The binder covers a patch of the bacterial large ribosomal subunit protein uL24 made of two strands, the loop joining them, and one face of a helix near the N-terminus.

Target sequence: MAQAKQNASKQVARRQASRGLKKGDPVMVIAGGHKVKRPNKGKVGKIMSFVGKERDRVIVEGINMITKHQRATAPGKPAGKLQKEGSIHISNVMYYVEKIKSPVRLRHQFLEDGKKVRGYIHPENGEFVQLES

Starting 72-residue minibinder: GAEEAYLRFRIEFMMRFARRMMRRKPGGAEFEALYRAGDYRGAIRVANRYFTEDDLDQWDREFAEAEAAFRQ

Here is the predicted structure of the unmutated complex.
């Protein structure tokens, strides 16, 4: 009873922090940091995970690649340079719609069966377009 | 069945929530007239035009609590 209510509240807080984004969503980087030399802006990739204490950062496939030096710390794991995705603050990405080749702000509406669905406002005609599954 | 009961719960919760939130919004009179006429599809379409992101955040909090209680 009390535990189930607490768990539901935590899930809601996580959804609000993610701004409606989910693992697997295609996103575009819409802002670089203060350094123009980091050319992530405009790149598109899928969200792999949410990270950080507030879960306010994302790991996006193929974006923000960093080189990490791995030391030989166990048998069968040779030392070397590894490439992996660094995290990006969620305010720097937006959902990307391939059909219109544009980032969009996620919106929600209710269907007549009471289901809340996510989608976006189409930039040319102003109508709500529901995202597939 | 259990699926039908959950669907009914979700629809009723949505309508109660929408009716409360629309009372002080533009379109509230239109919503209420459709609701009283039993045109719930039309009423929800009106509500969808006026719900803000804050309203949807409130929905998330309230529905999560109500859903957890329903599933007990």
């Amino acid at each position: 009873m009390a535990q189930a209510k607490q768990n539901a509240s935590k899930q809601v807080a996580r959804r609000q922090a993610s701004r409606g984004l989910k693992k697997g969503d295609p996103v575009m980087v819409i802002a670089g940091g203060h350094k123009v030399k980091r050319p992530n802006k405009g790149k598109v990739g899928k969200i792999m995970s949410f990270v950080g204490k507030e879960r306010d950062r994302v790991i996006v496939e193929g974006i923000n690649m960093i080189t990490k030096h791995q030391r030989a710390t166990a048998p069968g794991k040779p030392a070397g340079k590894l490439q992996k995705e660094g995290s990006i603050h969620i305010s720097n990405v937006m959902y990307y719609v391939e059909k219109i080749k544009s980032p969009v702000r996620l919106r929600h509406q209710f269907l007549e069966d009471g289901k809340k669905v996510r989608g976006y406002i189409h930039p040319e005609n102003g109508e709500f377009v529901q995202l597939e599954s | 069945g259990a699926e039908e009961a959950y669907l009914r719960f979700r629809i009723e919760f949505m309508m109660r929530f929408a009716r409360r939130m629309m009372r002080r919004k533009p379109g509230g009179a239109e919503f209420e007239a459709l609701y009283r006429a039993g045109d719930y599809r039309g009423a929800i379409r009106v509500a969808n035009r006026y719900f803000t992101e804050d309203d949807l955040d409130q929905w998330d909090r309230e529905f999560a609590e109500a859903e957890a209680a329903f599933r007990q």

Nothing here is measured; structures and outcomes alike are computed predictions. Each mutant is built from and compared with the baseline, the best design so far. All changes are in the binder.

## Position 65

Is binding worse or better with Glu65→Ala? Neither; it is predicted to stay about the same. Glu65, in helix 4, rests against target Lys5, while the shorter alanine has no lasting contact. That touch seems to contribute little, and the baseline stays.

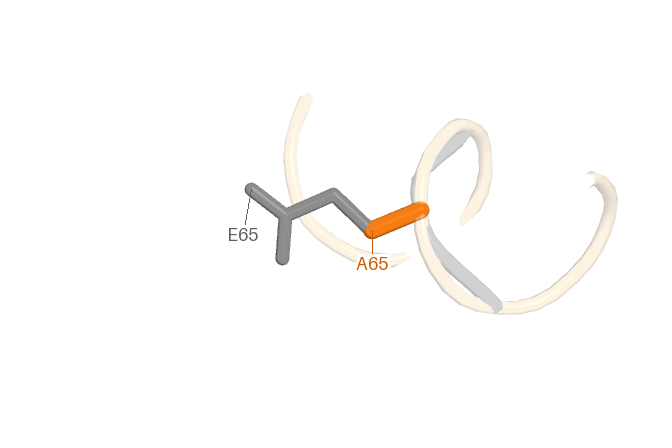
Glu65→Ala, with the old side chain gray and the new one orange; target residues, blue in close-ups, are too distant to appear here. In every panel, a dashed line is a polar contact in that particular model; the text goes by what most predictions agree on, which may be fewer bonds.

## Position 48

Could Asn48→Gln weaken the interaction? Yes, it is predicted to. Asn48, in helix 3, lies against target Gln109 and hydrogen-bonds to the backbone of target Phe110. The mutant cannot be placed reliably. Glutamine keeps the amide, but its extra carbon may spoil the hydrogen-bond geometry.

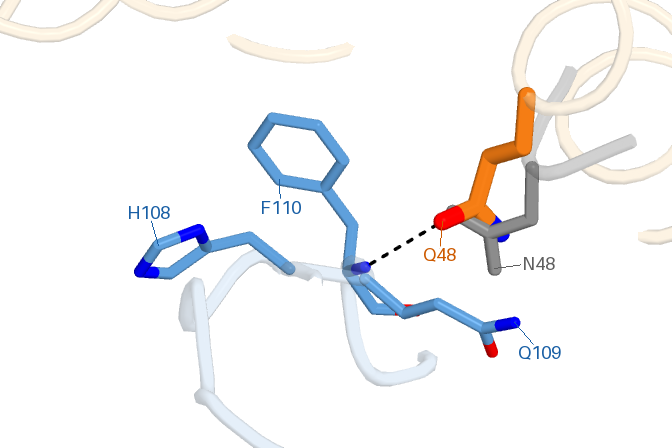
Asn48→Gln beside target His108, Gln109 and Phe110.

## Position 48 again

Can you make Asn48→Ile without losing binding? No, predicted binding drops steeply, and no dependable bound arrangement emerges. Isoleucine is near asparagine in size, but its side chain cannot hydrogen-bond, presumably leaving the backbone of target Phe110 without a partner.

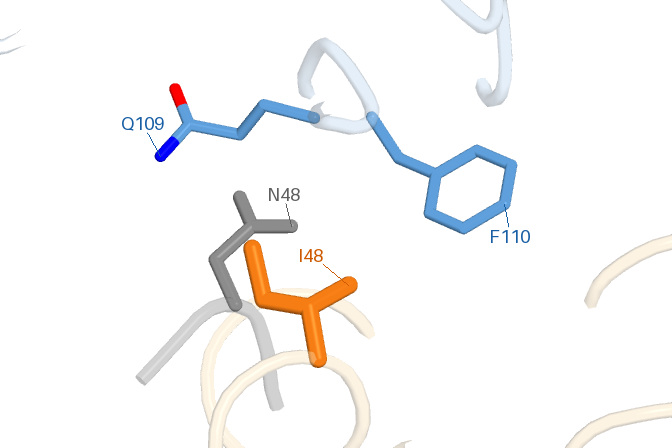
Asn48→Ile beside target Gln109 and Phe110.

## Position 60

Does Asp60→Arg leave binding tighter, looser or the same? Far looser, by prediction. Asp60, in helix 4, touches target Val12 and forms a salt bridge with target Lys116. The mutant's placement is uncertain, but reversing the charge probably turns attraction to that lysine into repulsion.

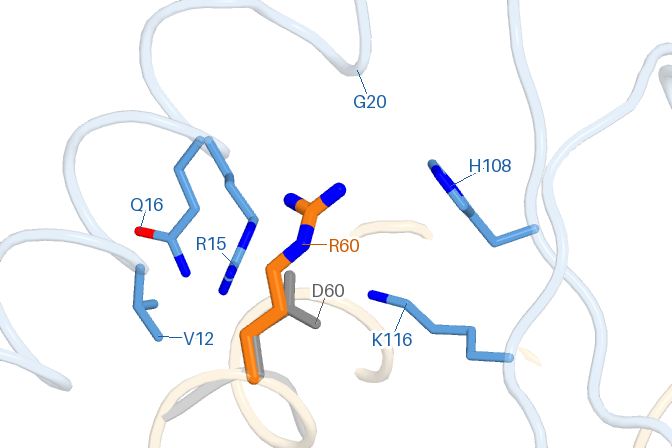
Asp60→Arg laid onto the baseline's pose, with target residues including Val12, Arg15 and Lys116.

## Positions 10 and 11

Is binding lost with Arg10→Lys/Ile11→Val? Yes, modelled binding declines sharply. Both helix 1 residues meet target Asp113: Ile11 leans on it, while Arg10 makes a salt bridge and a hydrogen bond to its backbone. Arg10 also touches target Gly114 and Lys115.

The mutant has no trustworthy pose. Lysine keeps the charge but lacks arginine's broad hydrogen-bonding group, and valine has less reach than isoleucine. Either change, or both, could be responsible.

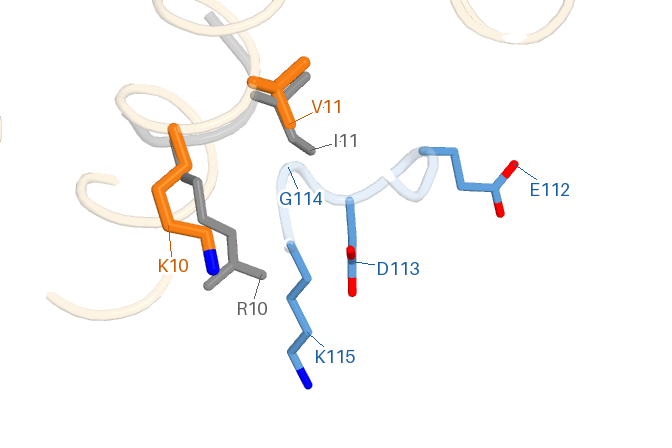
Arg10→Lys/Ile11→Val beside target Glu112, Asp113, Gly114 and Lys115.

## Position 7

Is Leu7→Asn a gain or a loss for binding? A predicted gain, and this mutant becomes the baseline. Leu7, in helix 1, touches target Asp113, whereas asparagine makes no persistent contact. Elsewhere, binder Leu56 gains contact with target Lys116, while binder Arg10 loses its salt bridge and sits near the like charge of target Lys115. These mixed shifts do not readily explain the improvement.

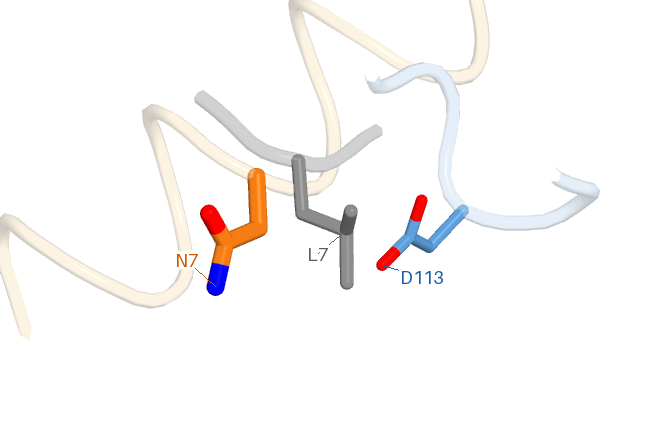
Leu7→Asn beside target Asp113.

## Position 44

Does Ile44→Val make binding worse or better? Neither, in the prediction. Both side chains reach target Phe110 from helix 3, so isoleucine's extra carbon appears dispensable. The baseline keeps Ile44.

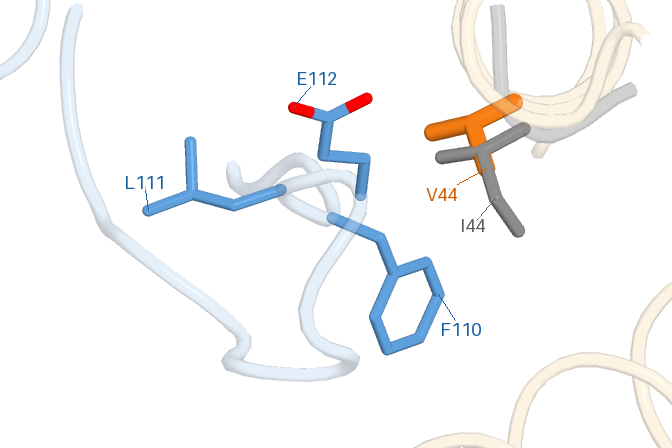
Ile44→Val beside target Phe110, Leu111 and Glu112.

## Position 10

Might Arg10→Tyr weaken the interaction? Yes, the predicted loss is large. Even without its salt bridge, Arg10 hydrogen-bonds to the backbone of target Asp113 and lies along target Gly114 and Lys115. With tyrosine, the complex is uncertain. A rigid ring probably cannot follow this loop and donate hydrogen bonds as arginine does.

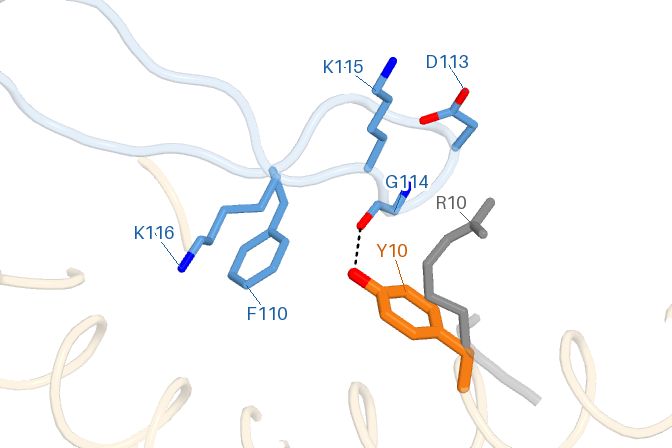
Arg10→Tyr with target residues including Asp113, Gly114 and Lys115.

## Position 51

Can you introduce Phe51→Trp at no cost to binding? No, binding is expected to drop. This binder loop position touches target Phe110 with either ring, but binder Leu56 loses its contact with target Lys116. The bulkier tryptophan may disturb the neighbouring packing.

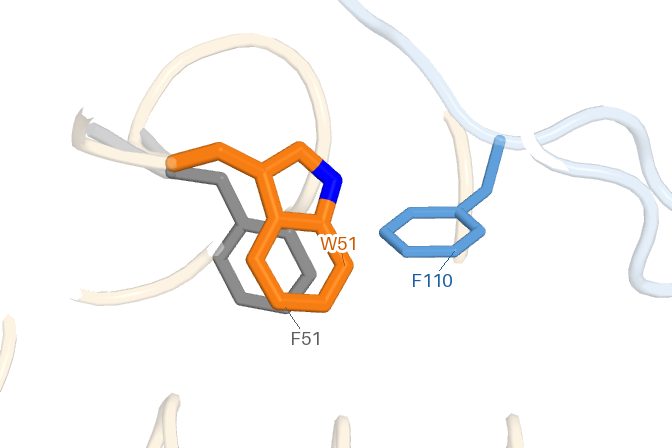
Phe51→Trp beside target Phe110.

## Position 51 again

What is the verdict on Phe51→Ile: tighter, looser or the same? Looser, as modelled. Again the contact with target Phe110 survives, while binder Leu56 parts from target Lys116. Since a larger and a smaller hydrophobic residue both fall short, shape may matter more than size alone.

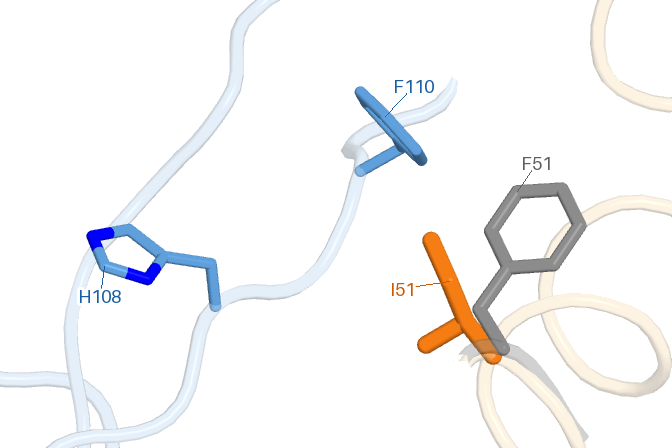
Phe51→Ile beside target His108 and Phe110.

## Back to position 48

Does Asn48→Arg cost binding? Yes, computed binding falls a long way, with no reliable pose. Arginine can donate hydrogen bonds, but is probably too long to replace asparagine against target Gln109 and the Phe110 backbone. All three replacements suggest a need for a short polar side chain.

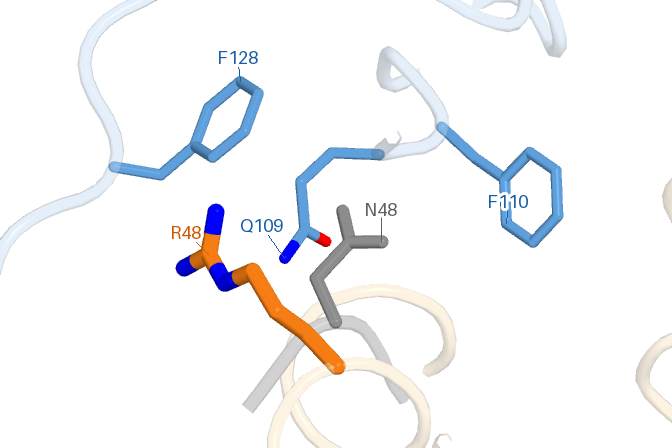
Asn48→Arg beside target Gln109, Phe110 and Phe128.

## Positions 57 and 60

Would you call Asp57→Leu/Asp60→Thr a gain or a loss? A large predicted loss. In baseline helix 4, Asp57 touches target Gln16 and hydrogen-bonds to it through its own backbone, while Asp60 pairs with target Lys116. The mutant's contacts are uncertain. Neutral threonine cannot keep the salt bridge, a plausible cause, though the two changes are not separated.

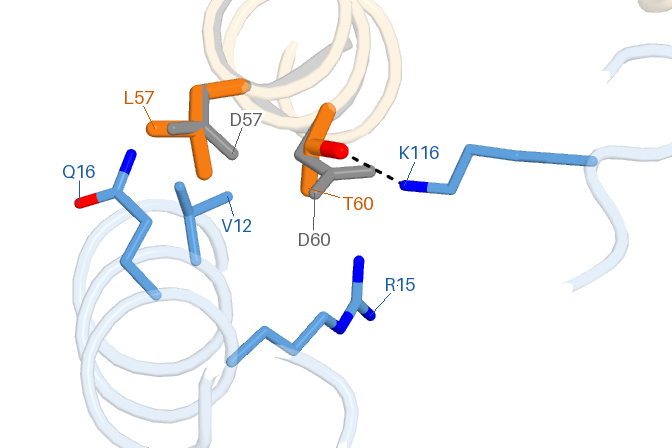
Asp57→Leu/Asp60→Thr beside target Val12, Arg15, Gln16 and Lys116.

## Positions 14 and 69

Is binding better or worse with Met14→Asn/Ala69→Trp? Much worse, by prediction. Met14, in helix 1, nestles against target Phe110 and Gly114; Ala69, in helix 4, only grazes target Met1. No convincing complex emerges for the mutant. Short, polar asparagine may uncover the target's ring, but the bulky tryptophan could also contribute.

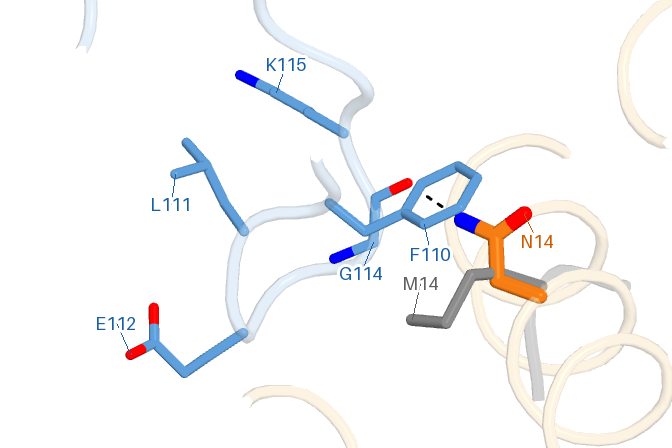
Met14→Asn with target residues including Phe110 and Gly114.

## Position 72

Could Gln72→Met weaken the interaction? Unlikely; predicted binding stays similar. The binder's last residue touches target Met1 either way, suggesting that this meeting of chain ends is undemanding. The baseline keeps Gln72.

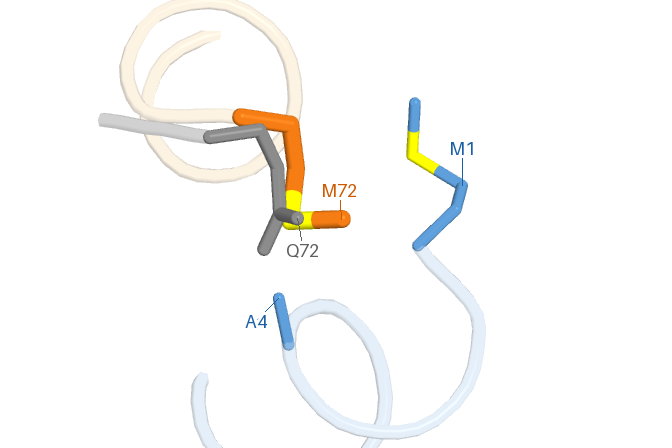
Gln72→Met beside target Met1 and Ala4.

## Positions 51 and 65

Can you make Phe51→Leu/Glu65→Val without losing binding? Yes, binding is predicted to improve, and both changes enter the baseline. Leu51 keeps the contact with target Phe110. Val65 meets target Lys5, whereas Glu65 has no stable contact in the preceding baseline. Elsewhere, binder Phe17 reaches target Phe110, binder Ile44 touches target Glu112, and binder Arg61 hydrogen-bonds to target Gln16.

Leucine, branching farther from the backbone than isoleucine, may fit more easily, and valine may suit the lysine's hydrocarbon stem. Neither change can be credited alone.

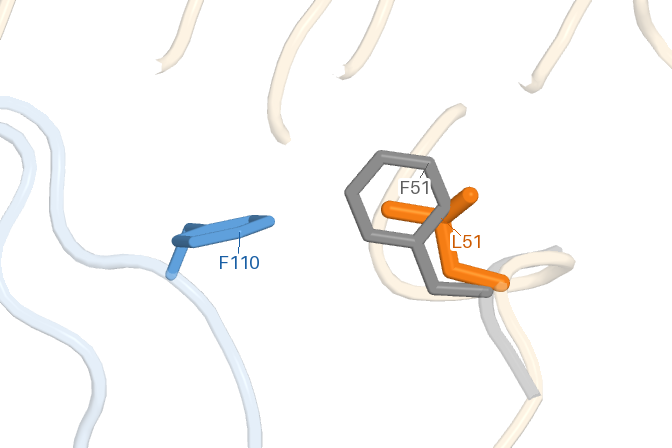
Phe51→Leu beside target Phe110.

## Position 56

Is binding tighter, looser or the same with Leu56→Phe? Tighter, as modelled, and the change is kept. Leu56, in helix 4, touches target Phe110 and Lys116. Phenylalanine retains both and adds target His108 and Gln109, while binder Arg61 gains contact with target Val12. The broad, flat ring seems to cover the target's strands more fully.

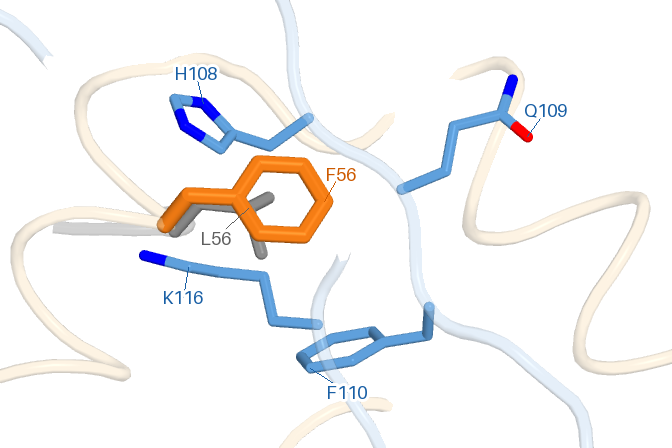
Leu56→Phe beside target His108, Gln109, Phe110 and Lys116.

## What this target wants

The best design carries Leu7→Asn/Phe51→Leu/Leu56→Phe/Glu65→Val. It is predicted to bind far better than the start, with a confidently modelled interface.

Final sequence: GAEEAYNRFRIEFMMRFARRMMRRKPGGAEFEALYRAGDYRGAIRVANRYLTEDDFDQWDREFAVAEAAFRQ

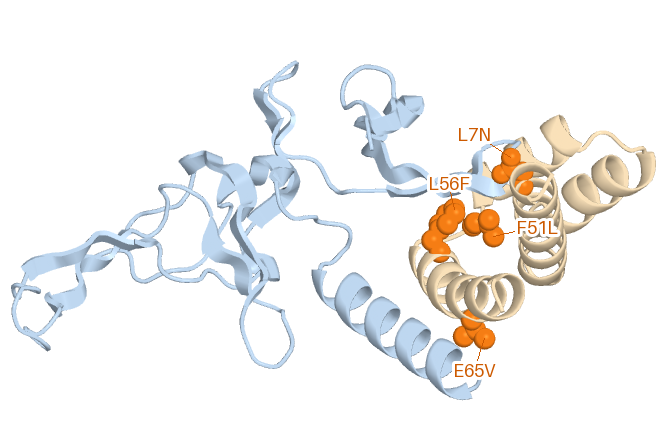
The whole final complex, with the target pale blue, the binder pale orange, and side chains that differ from the start as orange spheres.

The predictions favor a hydrophobic cradle around target Phe110, built from binder Met14, Phe17, Ile44, Leu51, Phe56 and Trp59. Position 56 prefers phenylalanine to leucine, and position 44 accepts valine. Position 51 does well with leucine, at least alongside Val65, and less well with tryptophan or isoleucine.

Around that cradle, they favor three polar anchors on the binder: Arg10 for the backbone of target Asp113, the short amide of Asn48 for the backbone of target Phe110, and acidic Asp60 for target Lys116. There is more freedom at binder positions 65 and 72, and asparagine is preferred to leucine at position 7. The predictions argue against altering an anchor's reach, charge or hydrogen bonding, even with a change as conservative as asparagine to glutamine.